Side-chain swaps in a nanobody against a bacterial NTF2 family protein

The target was a bacterial protein of the nuclear transport factor 2 family, possibly a single domain of it: MSIAVMLPVYLNQLSGGRTLNCCGLMHHDAEQYENGELFARGRNEALARQRSFREGITEFSASLLDSRIEGNSALLHVQYAWTAADGTRHCQPGIHLQRWEGRMIRREDFWVGEQYEARRSQYFPDPA

The starting nanobody, numbered sequentially along its chain, was: EVQLVESGGGLVQAGGSLRLSCVASGITIDDAILAWYRQPPGNERDWVATIYGNIKLYADSVKGRFTVSRDNAKNTLYLQMNSLEPEDTATYYCWDYKNDIWGQGTLVTVSS

Folding the sequences together gives this model.
């Protein structure tokens, strides 16, 4: 019930580029892991890292390419794009695994860069 | 007063298709969080799909076979069901999150 409603709220914020608001749906002590390494311990650190990333970039977008929901877990296949401070355009796909507890995210693992393709193949394989 | 009225249920053979409609009144659906649920005979109500703005989410059991959509001009939510299986037999309900209002349901029976 909760994830079926709160995940769309989260994704609406994400697709609108409002990634700071996405952090508002994390539990205060939630953890994020990037490519298997601790990225943020707690909502406040996650928010600070998101602010730091968003500082100096423009034209940020996020598009949901695919998703799966099982119980209180969500798998998200997202395409990110932004313009860096030097004007370079970046496109970065990512895989997110979120564990929800009630109406908020308790843990999020995401894979980008070198680990993206392995996780994409694992969680969102191409049709045979 | 907010009301949701489902229609389009019926008897269909396995492998067939069916489109359910949910006509809303008392709300505007273009920014609403709306969902389809189903209740198989003798079982609990299960989530099927949610739509919110451009976001569409599906339960794994129906992904790739069912499509949720809306027509804002008709204030109507749809569930297109393809490749139906006997396990899809249930009463289907639409639900509005904000007002916590359910429709009366429409029965879908999928025969072998």

All structures and binding effects described here were computed, not measured.

The first variant was I33F/I55R. In the starting design, which served as the parent, Ile33 in CDR1 rested on the target's Val5, and Ile55 in CDR2 on its Pro8 and Leu11. Once the pair was introduced, the nanobody became a far weaker binder in the prediction. It had no reliable placement on the target. A bulky ring and a long, charged side chain could each have fitted poorly against these nonpolar helix residues.

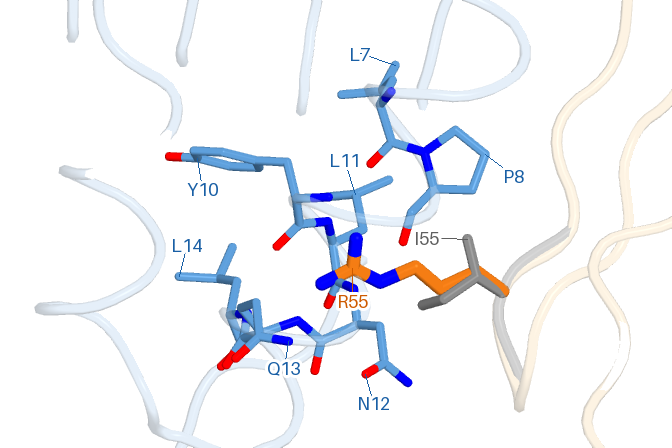
I55R is overlaid on the parent's pose near target Pro8, Leu11 and Asn12, with the old side chain gray, the new one orange and target residues blue. Here and below, any dashes link polar atoms that lie close in one sampled model; the discussion ignores those that don't recur across predictions.

A32N changed a CDR1 alanine that had no lasting contact with the target. The binding prediction came back essentially unchanged, and the parent was retained. Asn32 made no lasting contact either, so its amide presumably had nothing on the target to pair with.

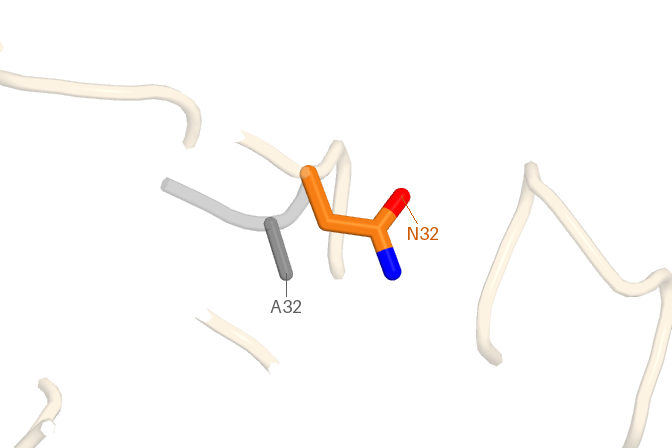
A32N is shown, with no target residue near enough to draw.

Y52E/L57A altered two CDR2 residues. Tyr52 lay against the target's Pro8, Val9 and Asn12, and Leu57 against its Leu7, Pro8 and Leu11. The computed effect on binding was strongly unfavorable. No dependable complex emerged. Both swaps removed nonpolar surface from around target Pro8, and the glutamate also brought a charge to an uncharged patch, so either could have been responsible.

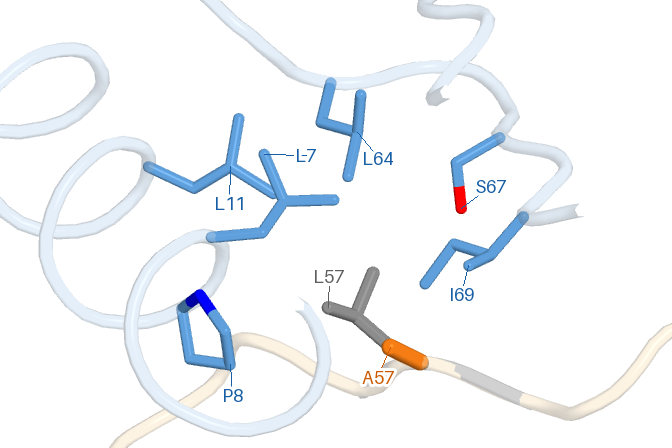
L57A is overlaid on the parent's pose near target Leu7, Pro8 and Leu11.

L57F/Y97L enlarged the same leucine and replaced Tyr97 in CDR3, which touched the target's Val5 and hydrogen-bonded to its Arg103. For predicted binding, the combination was very harmful. The model could not settle on a binding arrangement. Leucine cannot form the tyrosine's side-chain hydrogen bonds, and phenylalanine may have been too large for position 57, but the two effects could not be separated.

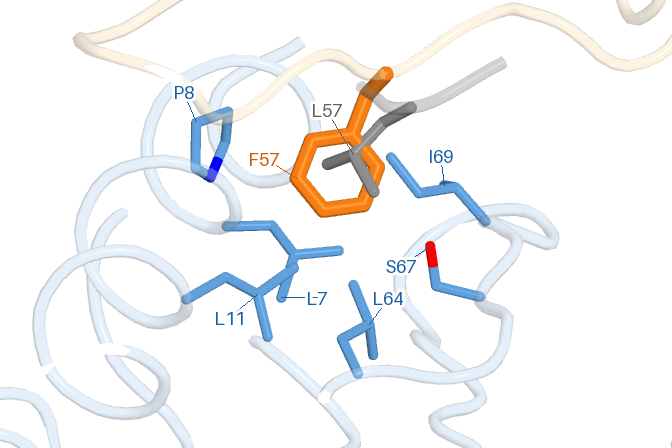
L57F is shown with target Leu7, Pro8, Leu11 and Ile69.

A32L/Y58I changed Ala32 in CDR1 and Tyr58 in CDR2, neither of which consistently touched the target. Compared with the parent, this variant was predicted to enhance affinity, and it became the new parent. Leu32 still had no steady partner, while Ile58 grazed the target's Ile69. Nearby, the binder's framework residue Asp60 gained a backbone-to-backbone hydrogen bond with Ile69, and its Lys63 came to rest on target Arg68. The binder may have seated better along this target strand, although neither swap could be credited alone.

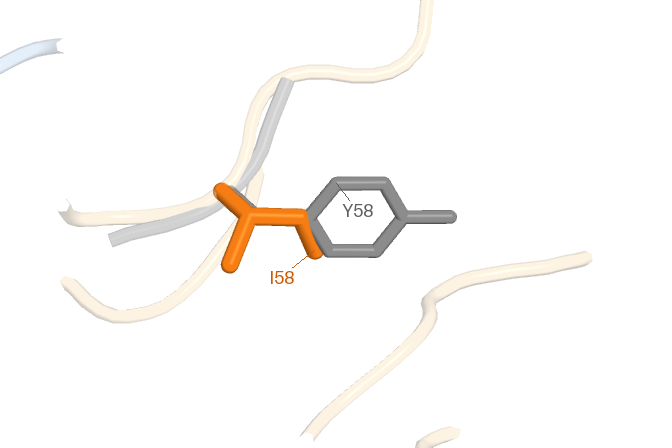
Y58I is shown, with no target residue near enough to draw.

T50V/L57F came next. The binder's Thr50, in CDR2, hydrogen-bonded to the backbone of target Ala4 and touched Pro8, while its Leu57 now reached target Ile69 as well as Leu7, Pro8 and Leu11. Once these swaps were introduced, the modelled interaction weakened sharply. The binder's position became uncertain. Valine resembles threonine in shape but lacks the hydroxyl, so the bond to Ala4 was probably forfeited, and the ring at 57 may have added crowding.

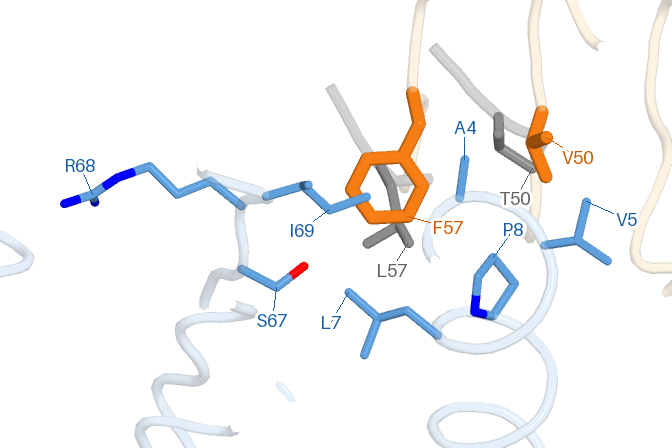
L57F and T50V are shown with target Ala4, Leu7, Pro8 and Ile69.

Y52F/L57Y removed the hydroxyl from the tyrosine covering the target's Pro8, Val9 and Asn12, and put a tyrosine in place of the leucine between the target's helix and its Ile69. With both in place, the nanobody was expected to bind far more weakly. No trustworthy complex was found. A rigid ring might not fit the space that Leu57 occupied, but the change at 52 was an equally possible cause.

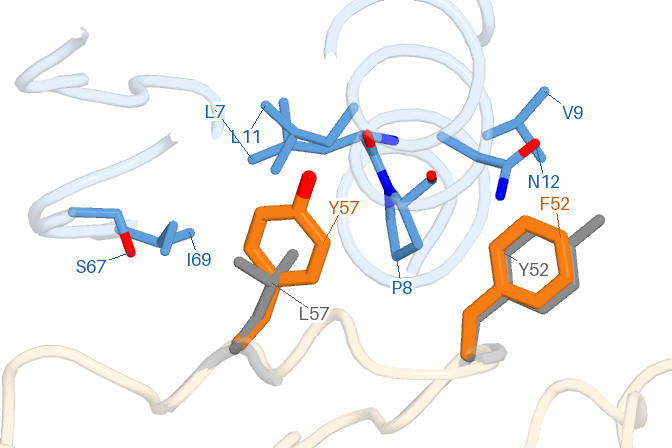
L57Y and Y52F are overlaid on the parent's pose near target Leu7, Pro8, Val9, Asn12 and Ile69.

I55L exchanged the isoleucine on the target's Pro8 and Leu11 for its isomer. Predicted binding fell far below the parent's. The variant lacked a well-defined position on the target. Because size and hydrophobicity were preserved, shape was the likely issue: isoleucine branches at the beta carbon, leucine one carbon further out, and the two differ in both their packing and their backbone preferences.

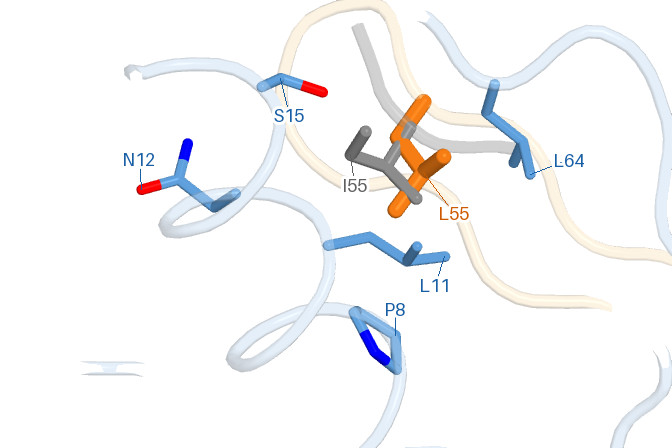
I55L is shown with target Pro8, Leu11, Asn12 and Ser15.

G53L added a side chain at a CDR2 glycine that had no regular contact with the target. Its computed effect on binding was favorable, and the variant took over as parent. Leu53 only brushed the target's Asn12, which seemed too little to explain the gain fully. Replacing a flexible glycine may also have steadied the loop carrying the binder's Tyr52 and Ile55.

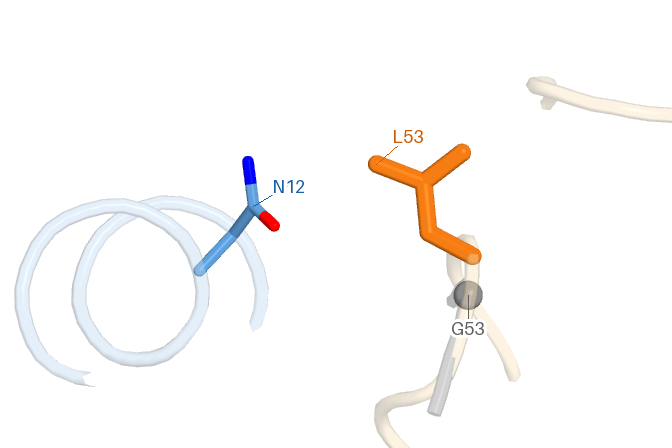
G53L is shown beside target Asn12.

L57A, this time alone, shortened the leucine that touched the target's Leu7, Pro8, Leu11 and Ile69. The swap was highly detrimental to predicted binding, and left no convincing complex. A methyl group probably could not span the gap between the target's helix and strand. This suggested that the same swap could have sufficed to undermine Y52E/L57A.

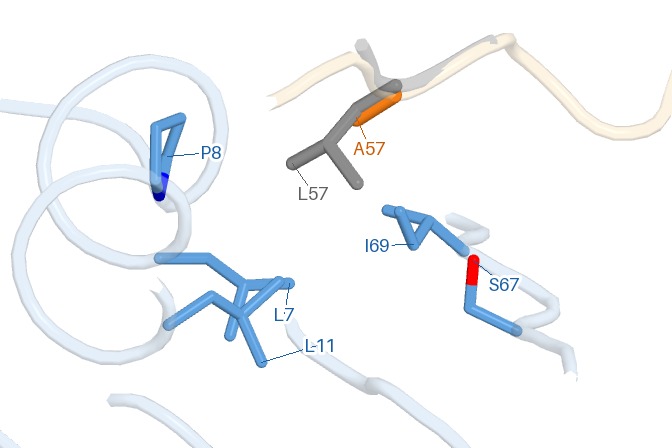
L57A is overlaid on the parent's pose near target Leu7, Pro8, Leu11 and Ile69.

L57F/Y97L was then applied to the current parent, again replacing the leucine in that nonpolar patch and the tyrosine that met the target's Val5 and Arg103. The pair was predicted to reduce affinity greatly. As before, the binder could not be placed with confidence. The swaps inherited since the earlier attempt evidently did not offset the suspected crowding or the loss of the bond to Arg103.

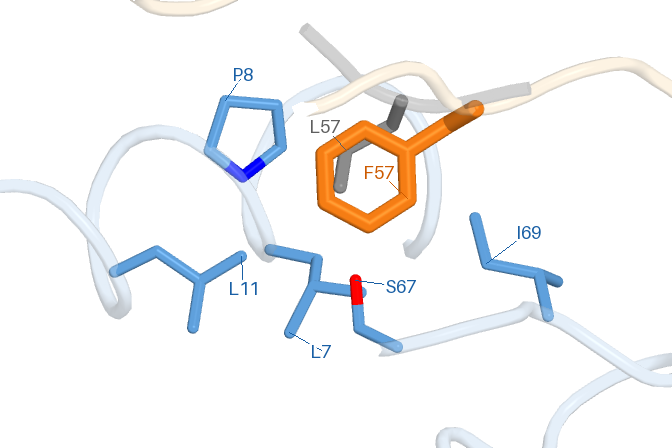
L57F is shown with target Leu7, Pro8, Leu11, Ser67 and Ile69.

I33M/T50Q lengthened two side chains facing the target's helix: Ile33, on target Val5, and Thr50, which touched target Pro8 and bonded to the backbone of Ala4. Once they were introduced, the computed interaction became much weaker. No clear binding mode remained. Glutamine can donate a hydrogen bond, but it may have been too long to do so here, and flexible methionine may have fitted Val5 less snugly than isoleucine.

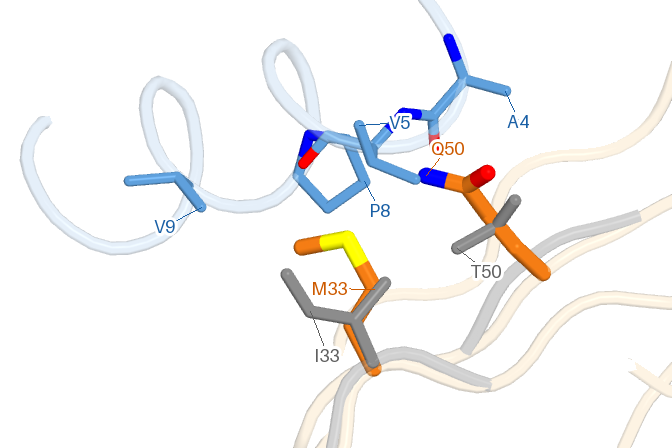
I33M and T50Q are overlaid on the parent's pose near target Ala4, Val5, Pro8 and Val9.

Y52F, on its own, took just the hydroxyl from the ring lying over the target's Pro8, Val9 and Asn12. The nanobody became a much weaker predicted binder, with no secure placement. The contacts did not explain this, since Tyr52 had shown no hydrogen bond to the target, though its hydroxyl may have suited the polar surroundings of Asn12. The result also meant that the earlier Y52F/L57Y variant said little about tyrosine at 57.

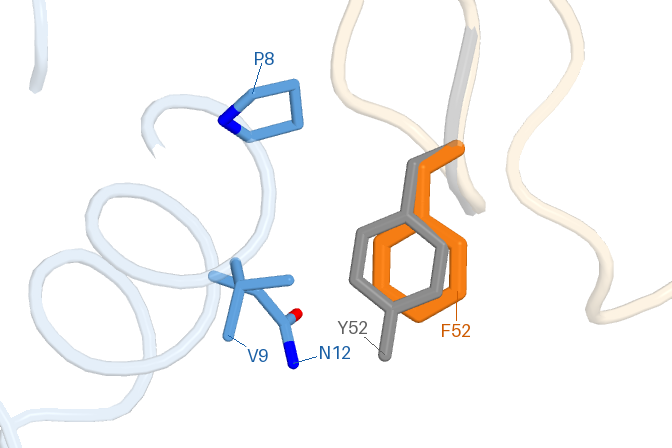
Y52F is overlaid on the parent's pose near target Pro8, Val9 and Asn12.

I55L/L57G changed Ile55, by now touching the target's Asn12 along with Pro8 and Leu11, and removed the side chain of Leu57 from the neighboring patch around target Leu7 and Ile69. The binding prediction was far poorer than the parent's, and the arrangement of the two proteins was unresolved. This agreed with the single swaps I55L and L57A. Glycine presumably left an even larger gap than alanine and loosened the backbone too.

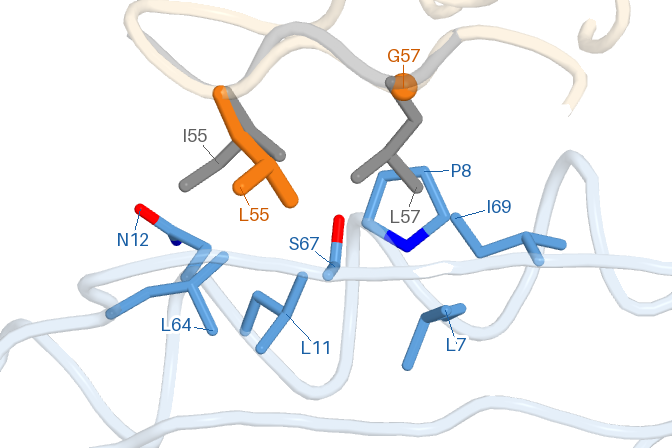
I55L and L57G are overlaid on the parent's pose near target Leu7, Pro8, Leu11, Asn12 and Ile69.

W95L replaced the CDR3 tryptophan that leaned on the target's Val5. The modelled effect on binding was severely unfavorable, and no reliable complex formed. Leucine kept the nonpolar character but offered much less surface. The broad indole ring may have been needed to cover Val5, to support the surrounding binder residues, or both.

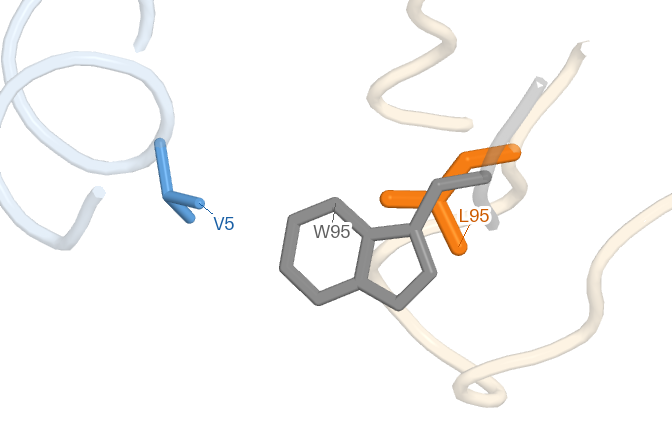
W95L is shown beside target Val5.

Y52D/I58Y put an aspartate in place of the ring on the target's Pro8, Val9 and Asn12, and restored the original tyrosine where Ile58 lightly touched target Ile69. For binding to the target, the pair was predicted to be very damaging. The variant found no definite placement. Since the starting design had accommodated Tyr58, and even phenylalanine had not substituted for Tyr52, the short, charged aspartate was the likelier cause, though it was not tested alone.

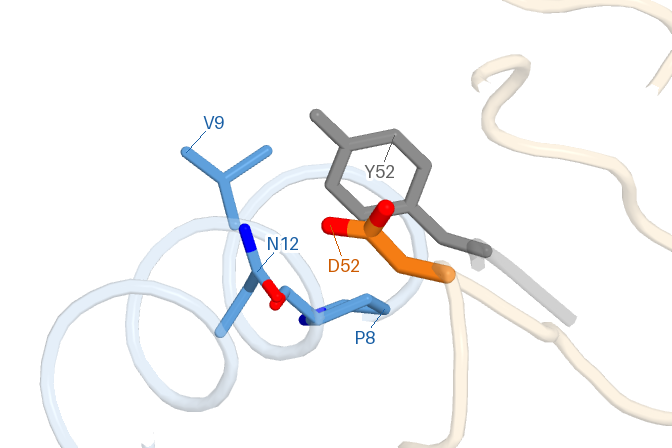
Y52D is shown with target Pro8, Val9 and Asn12.

K98P changed a CDR3 lysine with no persistent target contact. Relative to the parent, it was predicted to lower affinity drastically. The complex could no longer be modelled with confidence, and no lost contact of the lysine accounted for that. Proline restricts the backbone and lacks an amide hydrogen, so it may have distorted the loop that presented the binder's Trp95 and Tyr97.

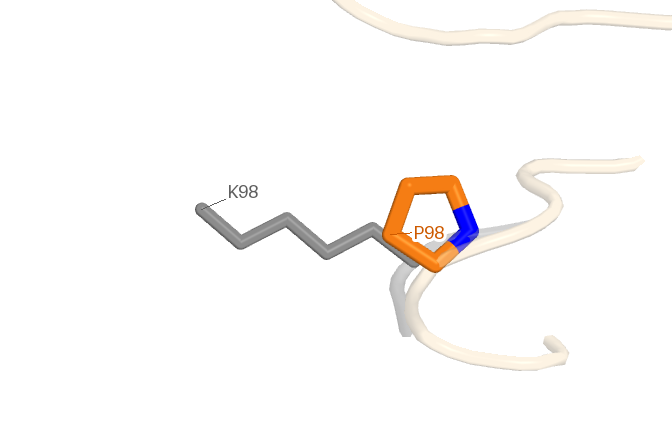
K98P is overlaid on the parent's pose, with no target residue near enough to draw.

T50S/L57I changed Thr50, with its bond to the backbone of target Ala4 and its contact with Pro8, and Leu57, which met the target's Leu7, Pro8, Leu11 and Ile69. Once the pair was introduced, the predicted interaction strengthened, and both swaps were kept. Ser50 retained the hydrogen bond but no longer touched Pro8. Ile57 held on to Leu7, Pro8 and Ile69, and exchanged Leu11 for Ala4. Removing threonine's methyl may have made room for the isoleucine to shift toward Ala4, although neither swap was tested separately.

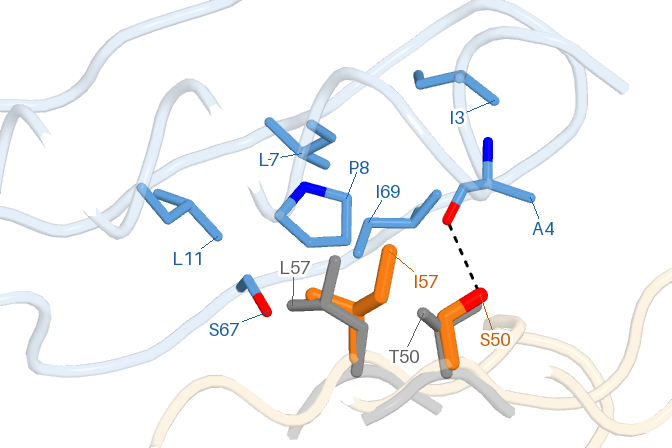
L57I and T50S are shown with target Ala4, Leu7, Pro8, Leu11 and Ile69.

That variant was the best design overall. It carried A32L/T50S/G53L/L57I/Y58I, had a confidently modelled interface and was predicted to bind far better than the starting nanobody.

Its sequence was: EVQLVESGGGLVQAGGSLRLSCVASGITIDDLILAWYRQPPGNERDWVASIYLNIKIIADSVKGRFTVSRDNAKNTLYLQMNSLEPEDTATYYCWDYKNDIWGQGTLVTVSS

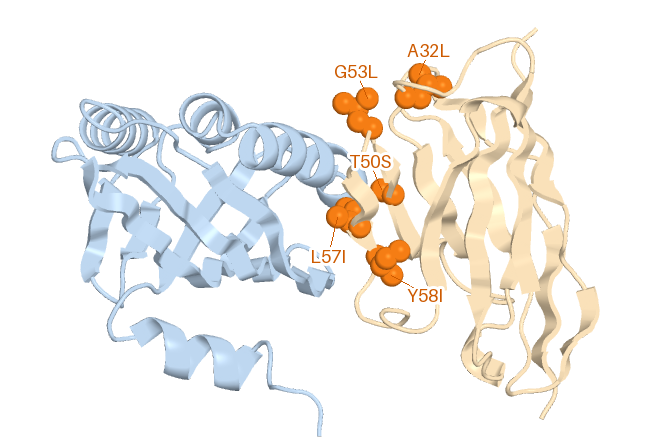
The whole final complex is shown with the target pale blue, the binder pale orange and the side chains that differ from the start as orange spheres.

Taken together, the predictions favored a closely fitted, mostly nonpolar surface against the target's helix from Ala4 to Asn12. Around target Pro8, they favored tyrosine at binder position 52, isoleucine at 55 and a medium-sized aliphatic residue, leucine or isoleucine, at 57. Position 50 appeared to need a small hydroxyl-bearing side chain to reach the backbone of target Ala4. Target Val5 was covered by the binder's Ile33, Trp95 and Tyr97, the last also bonding to target Arg103, although only Trp95 of these three was tested alone.

The binder's framework supplied the rest, through residues that were never swapped. Trp47 lay on the target's Met1, Ala4 and Ile69, while Asp60 and Lys63 formed salt bridges with its Arg68 and Asp66 and hydrogen bonds to the backbone of that strand. Leucine at 53 and the pairing of Leu32 with Ile58 were favored despite making little direct contact.

The predictions argued against shrinking positions 57 or 95, putting proline at 98, and making even the conservative swaps Y52F and I55L. Charges at 52 or 55, aromatic rings at 33 or 57, and valine or glutamine at 50 were also disfavored, but less certainly, because each was tried only alongside another swap.